The target is arsenate reductase from Bacteroidota, possibly a single domain of it: MKVYGITNCNTVKKALDWFKANHVAYEFHDFKKSGISESKLAEWSKKAGYEKLMNKQGLTWKGLEPAVKESITNEKAAFNLLQEKTSIIKRPVIEDGDFLFFGFDEAVYAKHFAKG

The starting binder is a nanobody: QVQLQESGGGLVQPGGSLRLSCAASGFTVKDYFMSWVRQAPGEGREWVSSITANKGSTYYADSVKGRFTIARDNVKNTLYLLMDSLKSDDTAVYYCARRDNGSPDNRKFYWGQGTQVTVSS

In silico complex, binder last:
Amino acid sequence: MKVYGITNCNTVKKALDWFKANHVAYEFHDFKKSGISESKLAEWSKKAGYEKLMNKQGLTWKGLEPAVKESITNEKAAFNLLQEKTSIIKRPVIEDGDFLFFGFDEAVYAKHFAKG
Amino acid sequence: QVQLQESGGGLVQPGGSLRLSCAASGFTVKDYFMSWVRQAPGEGREWVSSITANKGSTYYADSVKGRFTIARDNVKNTLYLLMDSLKSDDTAVYYCARRDNGSPDNRKFYWGQGTQVTVSS
Repeated sequence: MKVYGITNCNTVKKALDWFKANHVAYEFHDFKKSGISESKLAEWSKKAGYEKLMNKQGLTWKGLEPAVKESITNEKAAFNLLQEKTSIIKRPVIEDGDFLFFGFDEAVYAKHFAKG
Repeated sequence: QVQLQESGGGLVQPGGSLRLSCAASGFTVKDYFMSWVRQAPGEGREWVSSITANKGSTYYADSVKGRFTIARDNVKNTLYLLMDSLKSDDTAVYYCARRDNGSPDNRKFYWGQGTQVTVSS
């Protein structure tokens, strides 16, 4: 199971603490250290739609010029932005086989990890 | 060695109540994420409820929320499922489950043999 995010995010910390406390094994991918590939973003977008990948409530998005925000009208434009500014990617991203979830939700985690 | 034994199932009328028990040996129930899962004939396994390690936060499937209660007795080392307002759709074999913490892929569990719950008029 892979967890994508950044280490300085409280929501990511809550997720990792939950996995540790409940004996869920994971591999962590740090966006700041490793970035993210276009192929991975495309995989996530196929499952969830590219708009669900974006955290429009964070400071990085809010700090973009209005023209840049308005240019994000399709998947290709979104991927270019997300690779350049990975802090806009909704986090944590939980990837476990076909399971894909954005954010921290203990009930969603409990349901997924209660059976294989 | 880890073992789980479910009991307390039976035949009950709609609207009735049951308490399922899961006696655990080889580990301390409080230290683990524990779950109830059910399987109706010809269907896949359906998650019912979970209780988290130590803190004991509880979670329920929407289909049972408000009717079922998961609990543990740390003195008896036993997990419970208190089922109220039972419906015919609750008819299934009920299993308690613990994650195998030696499994790196998170896909192995310890299961009991299950206990049958039948809700029929």

The site centres on two helical stretches of the target, one bearing Trp18, Ala21 and Asn22, the other Glu106, Ala107, Ala110, Lys111, Phe113, Ala114 and Lys115. It also takes in strand residue Asp96 and loop residues His23, Val24, Ala25, Gly97 and Gly116. Numbering is sequential along each chain and follows no antibody scheme. All structures and outcomes here are model predictions, so experiments might show otherwise. Each design is made from, and compared with, the best so far, called the baseline.

## Positions 33, 52 and 99

Problem: What happens when the binder takes a swap in each CDR loop: p.Phe33Tyr, p.Thr52Tyr and p.Arg99Thr?

Solution: Predicted binding is far weaker. In the baseline, Phe33 lies against target Trp18, Asn22, Ala110 and Ala114, Thr52 grazes the first two, and Arg99 rests on target Val24 and Phe113. The variant cannot be placed reliably, and no single swap can be blamed.

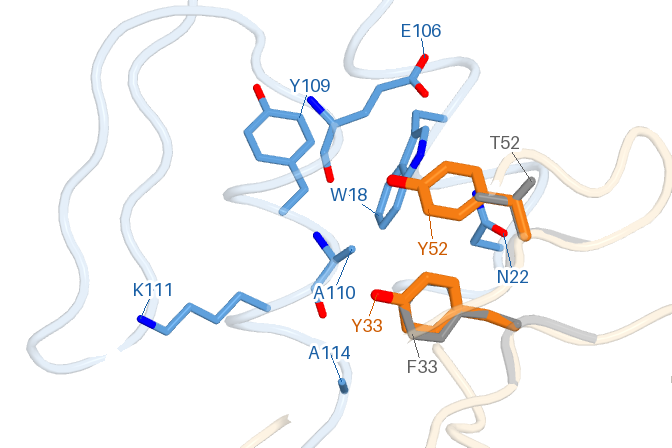
Swaps p.Phe33Tyr and p.Thr52Tyr are overlaid on the baseline pose, with old side chains gray, new ones orange and target residues, including Trp18, Asn22 and Ala110, blue. Here and below, any dashes link polar atoms that lie close in one sampled model; the text goes by what most predictions agree on, which may be fewer bonds.

## Position 31

Problem: How does p.Asp31Tyr, in CDR1, fare?

Solution: It finishes about level in the prediction, so the baseline stays. Both residues hydrogen-bond to target His23 through their backbone, which probably explains why the side chain matters little.

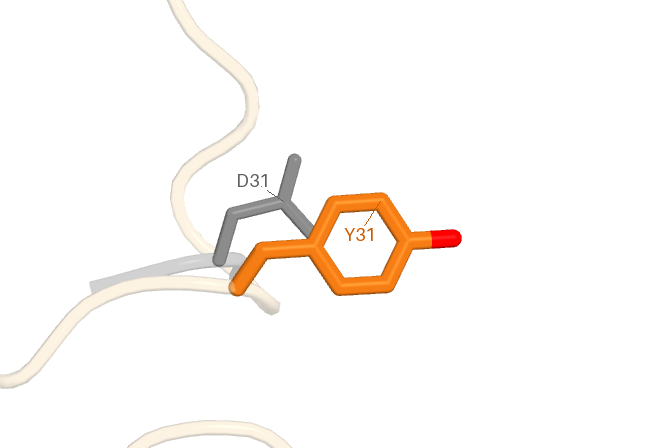
Swap p.Asp31Tyr is shown with no target residue close enough to draw.

## Positions 33, 59 and 109

Problem: What follows from combining p.Phe33Thr in CDR1, p.Tyr59His in CDR2 and p.Phe109Gln in CDR3?

Solution: The design comes out far behind in the prediction, with no trustworthy pose. Besides Phe33, it gives up Tyr59, which covers target Glu106, Ala107 and Ala110, and Phe109, which covers target Ala114 to Gly116. More polar replacements plausibly sacrifice this packing, though their effects cannot be separated.

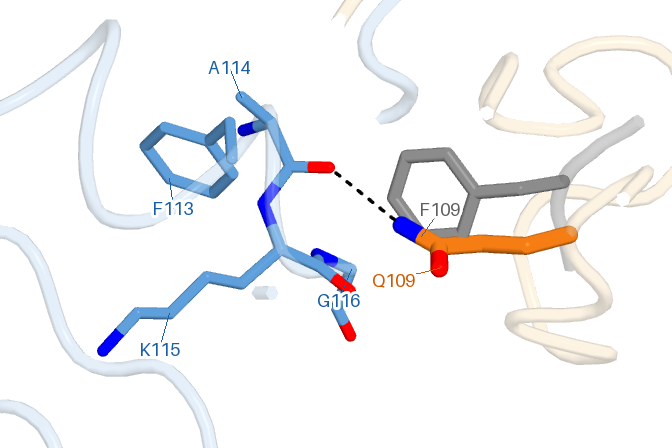
Swap p.Phe109Gln appears beside target Phe113, Ala114, Lys115 and Gly116.

## Position 35

Problem: What does p.Ser35Trp do in CDR1?

Solution: The result is far inferior by the score. Little Ser35 sits against target Ala114, and with tryptophan the model finds no convincing complex. A bulky double ring probably lacks room here.

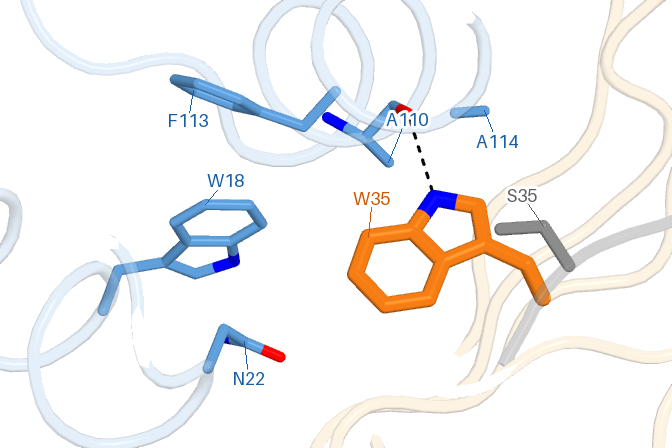
Swap p.Ser35Trp is drawn with target residues including Trp18, Phe113 and Ala114.

## Positions 35, 106 and 107

Problem: Suppose p.Ser35Ile accompanies the CDR3 swaps p.Asn106Ile and p.Arg107Tyr. What then?

Solution: Predicted binding is much weaker, and the pose is uncertain. Isoleucine cannot reproduce the hydrogen bond from binder Asn106 to the target's Ala25 backbone, nor tyrosine the salt bridge from binder Arg107 to target Asp96. Crowding at position 35 is another possible cause.

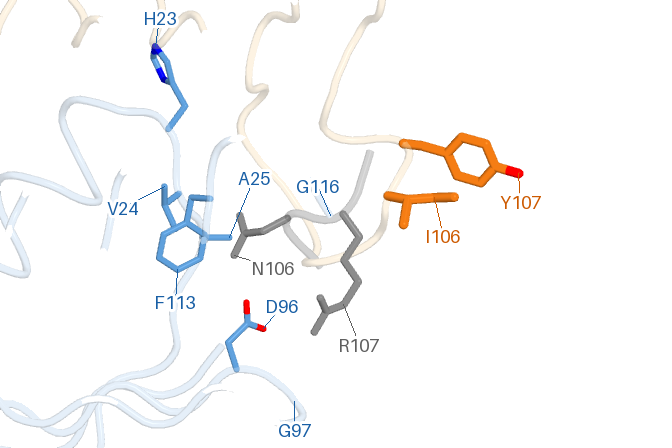
Swaps p.Arg107Tyr and p.Asn106Ile are overlaid on the baseline pose near target Val24, Ala25 and Asp96.

## Position 109

Problem: Where does p.Phe109Tyr, which adds a hydroxyl in CDR3, leave the binder?

Solution: It comes out far behind in the prediction. Phe109 lies along target Ala114, Lys115 and Gly116, whereas the tyrosine design has no dependable placement. Perhaps the hydroxyl lacks space or a hydrogen-bond partner.

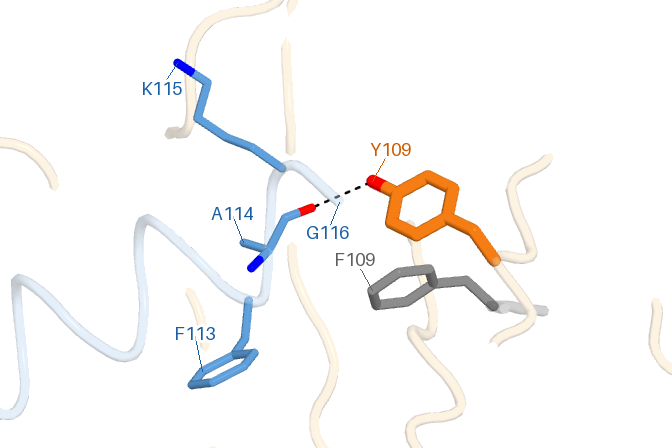
Target Phe113 to Gly116 are shown with p.Phe109Tyr.

## Positions 59, 106 and 107

Problem: How do p.Tyr59Phe, p.Asn106Asp and p.Arg107Leu perform together?

Solution: Predicted binding is essentially unchanged, and the starting design remains the baseline. Phe59 keeps the ring's packing without the hydrogen bond to target Glu106. Binder position 106 loses hold of target Val24 and Ala25, while Leu107 trades the salt bridge with target Asp96 for contact with Gly116. Gains and losses may cancel.

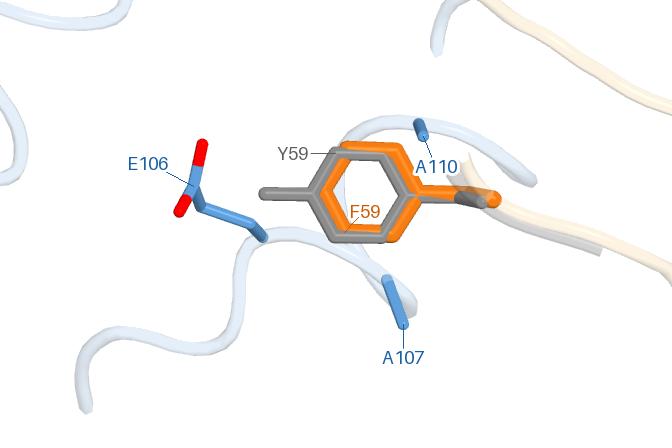
Swap p.Tyr59Phe appears with target Glu106, Ala107 and Ala110.

## Position 54

Problem: What comes of adding a positive charge to CDR2 with p.Asn54Lys?

Solution: The two designs roughly tie by the score, and the swap is dropped. Neither residue touches the target steadily, so the charge apparently finds no partner.

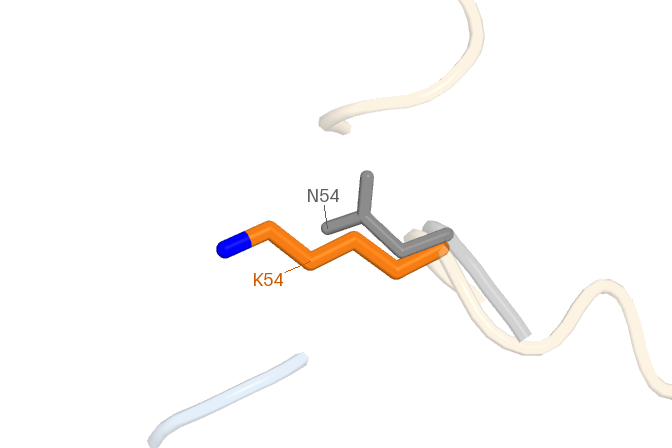
Swap p.Asn54Lys has no target residue within drawing distance.

## Position 59

Problem: What does p.Tyr59Phe do on its own?

Solution: Predicted binding is stronger, and this becomes the baseline. The ring still covers target Glu106, Ala107 and Ala110, although the hydrogen bond to Glu106 disappears. Polar groups must shed water to pair, and this bond may not repay that cost. The result also suggests that the accompanying CDR3 swaps offset this gain earlier.

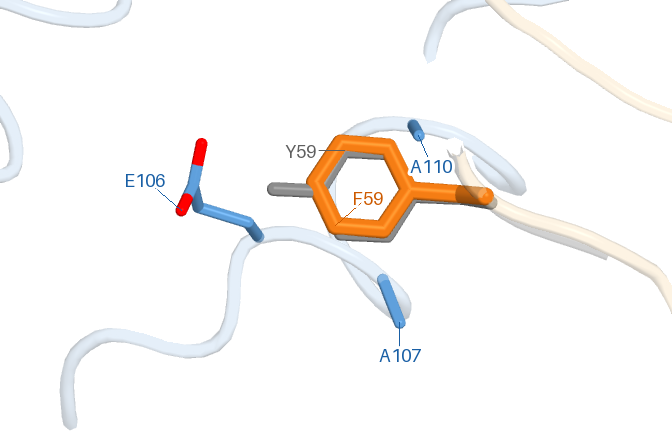
Target Glu106, Ala107 and Ala110 are drawn beside p.Tyr59Phe.

## Position 106

Problem: With Phe59 in place, what is the effect of p.Asn106Ser in CDR3?

Solution: The prediction hardly moves, so the baseline holds. Serine loses asparagine's contacts with target Val24 and Ala25. However, binder Pro104 now meets target Ala25 and Tyr26 and forms a backbone-to-backbone hydrogen bond with target Met1, so the loop seems to compensate.

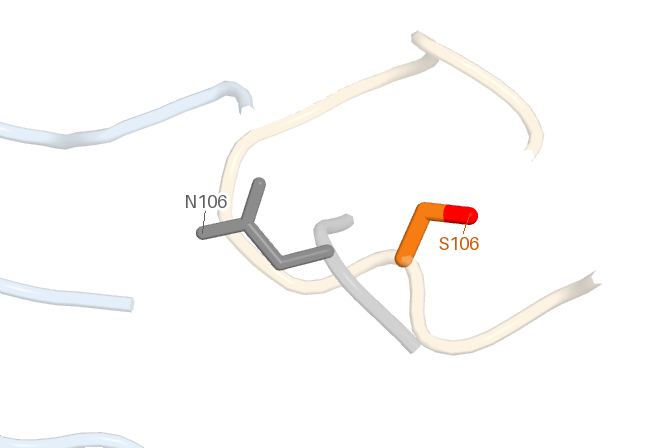
Swap p.Asn106Ser is shown with the old binder overlaid on the new pose and no target residue near enough to draw.

## Positions 35, 52 and 57

Problem: How does the binder respond to p.Ser35Arg plus the CDR2 swaps p.Thr52Ile and p.Ser57Tyr?

Solution: It is far inferior by the score, and no credible pose emerges. In the baseline, Ser35 brushes target Ala114, Thr52 rests on target Trp18 and Asn22, and Ser57 skims target Glu106. Every replacement is larger, so crowding is plausible, especially as all the enlargements at position 35 coincide with large setbacks.

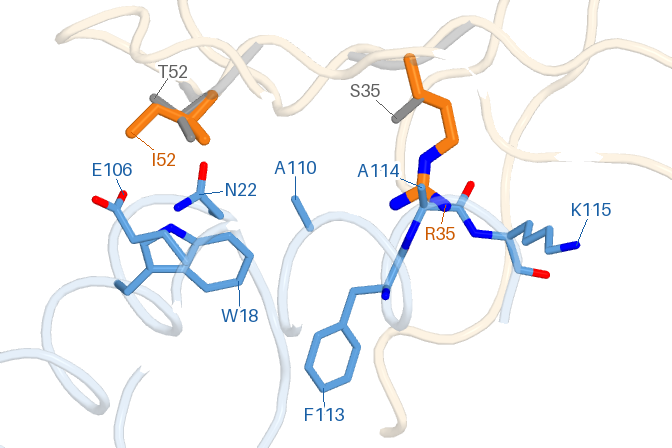
Swaps p.Ser35Arg and p.Thr52Ile are overlaid on the baseline pose near target Trp18, Asn22 and Ala114.

## Position 53

Problem: What should we expect from p.Ala53Val in CDR2?

Solution: Predicted binding is weaker. Valine retains the backbone hydrogen bond to target Asn22 and adds packing against Ala21 and Asn22, but binder Arg99 loses its packing against target Phe113. The branched side chain may shift the fit at a cost elsewhere.

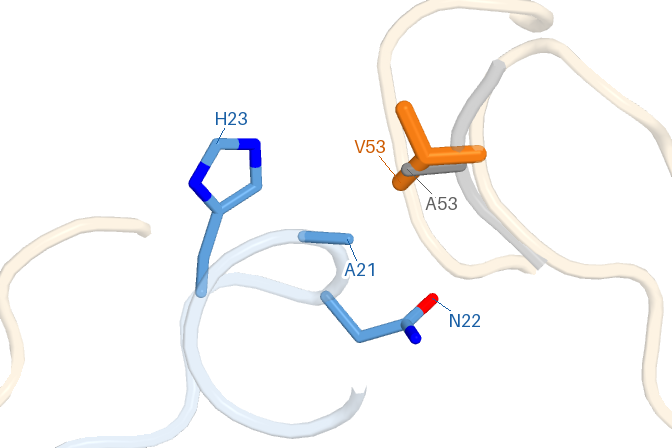
Swap p.Ala53Val is drawn with target Ala21, Asn22 and His23.

## Position 57

Problem: How does p.Ser57Tyr fare alone?

Solution: It comes out behind in the prediction, so serine stays. Either residue only grazes target Glu106, and the contacts do not explain the loss.

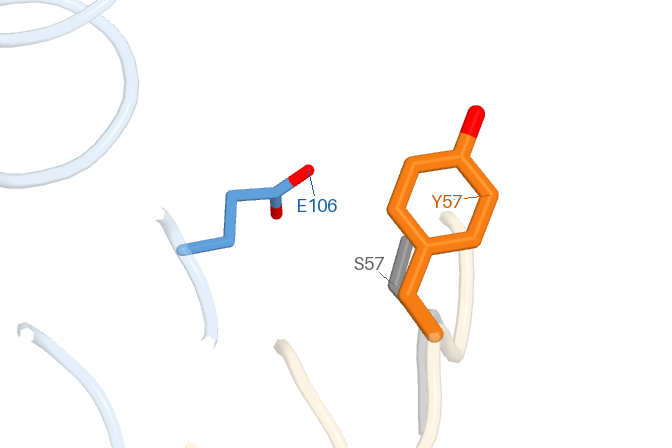
Swap p.Ser57Tyr appears beside target Glu106.

## Position 50

Problem: What does p.Ser50Trp do in CDR2?

Solution: This design is superior by the score and becomes the baseline, carrying Trp50 and Phe59. Serine scarcely reaches target Ala110 and Ala114, whereas tryptophan lies against both and Lys111, probably filling space above the short alanines. Binder framework residue Trp47 shifts from target Lys111 to Lys115 and hydrogen-bonds to the Ala114 backbone. Binder Ala53 gains packing against target Asn22, while binder Asn106 releases target Ala25.

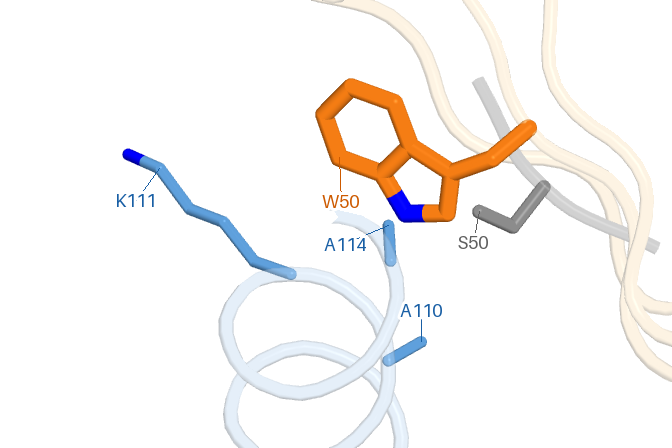
Swap p.Ser50Trp is shown with target Ala110, Lys111 and Ala114.

## Position 109 again

Problem: What happens when p.Phe109Met replaces the ring with a flexible chain?

Solution: Predicted binding is about the same, and the baseline stands. Packing against target Ala114 to Gly116 dwindles to a light touch on Ala114, and binder Arg107 loses contact with target Gly116. Given the tyrosine result, staying nonpolar may matter more here than extensive contact.

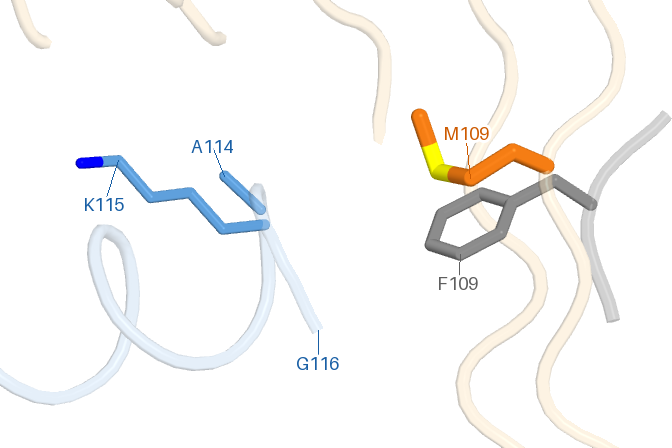
Swap p.Phe109Met appears with target Ala114, Lys115 and Gly116.

## Positions 32, 101 and 109

Problem: What if p.Tyr32Ala in CDR1 joins p.Asn101Ser and p.Phe109Met in CDR3?

Solution: The design comes out ahead in the prediction, and all three swaps are kept. Position 32 has no stable target contact before or after, Ser101 meets target His23 as asparagine does, and Met109 only skims target Ala114 to Gly116. Binder Phe33 gains contact with target Phe113, hinting at a resettled interface. Methionine alone makes little difference, and no single swap can take the credit.

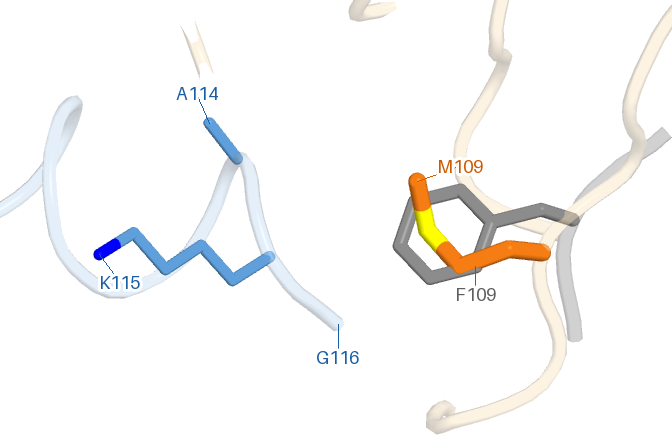
Target Ala114, Lys115 and Gly116 are drawn beside p.Phe109Met.

## What this target wants

The best design carries p.Tyr32Ala, p.Ser50Trp, p.Tyr59Phe, p.Asn101Ser and p.Phe109Met, and its predicted binding is far stronger than the starting design's, with a confidently modelled interface.

Its sequence is: QVQLQESGGGLVQPGGSLRLSCAASGFTVKDAFMSWVRQAPGEGREWVSWITANKGSTFYADSVKGRFTIARDNVKNTLYLLMDSLKSDDTAVYYCARRDSGSPDNRKMYWGQGTQVTVSS

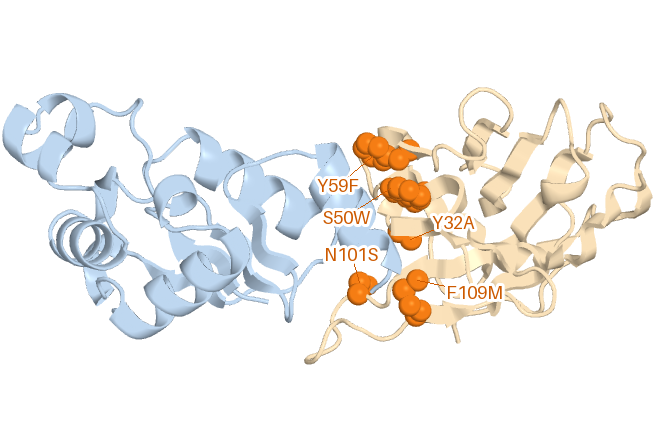
The whole final complex shows the target in pale blue, the binder in pale orange and the side chains that differ from the start as orange spheres.

The predictions favor aromatic side chains over the target helix bearing Ala107, Ala110 and Ala114. Binder Phe33, Trp47, Trp50 and Phe59 supply that cover, with the last two supported by single swaps.

Polar contacts complete the modelled interface, though their individual worth is untested. Binder Lys55 and Arg107 form salt bridges with target Glu106 and Asp96, respectively, and binder Ser57 hydrogen-bonds to Glu106. The backbones of binder Asp31 and Ala53 bond to target His23 and Asn22, while binder Asn54 and Arg99 bond to the target backbone at Ala21 and Phe113.

The predictions also favor small residues at binder positions 35, 53 and 57, and nonpolar phenylalanine or methionine at 109. They argue against bulk at 35, valine at 53 and tyrosine at 57, 59 or 109.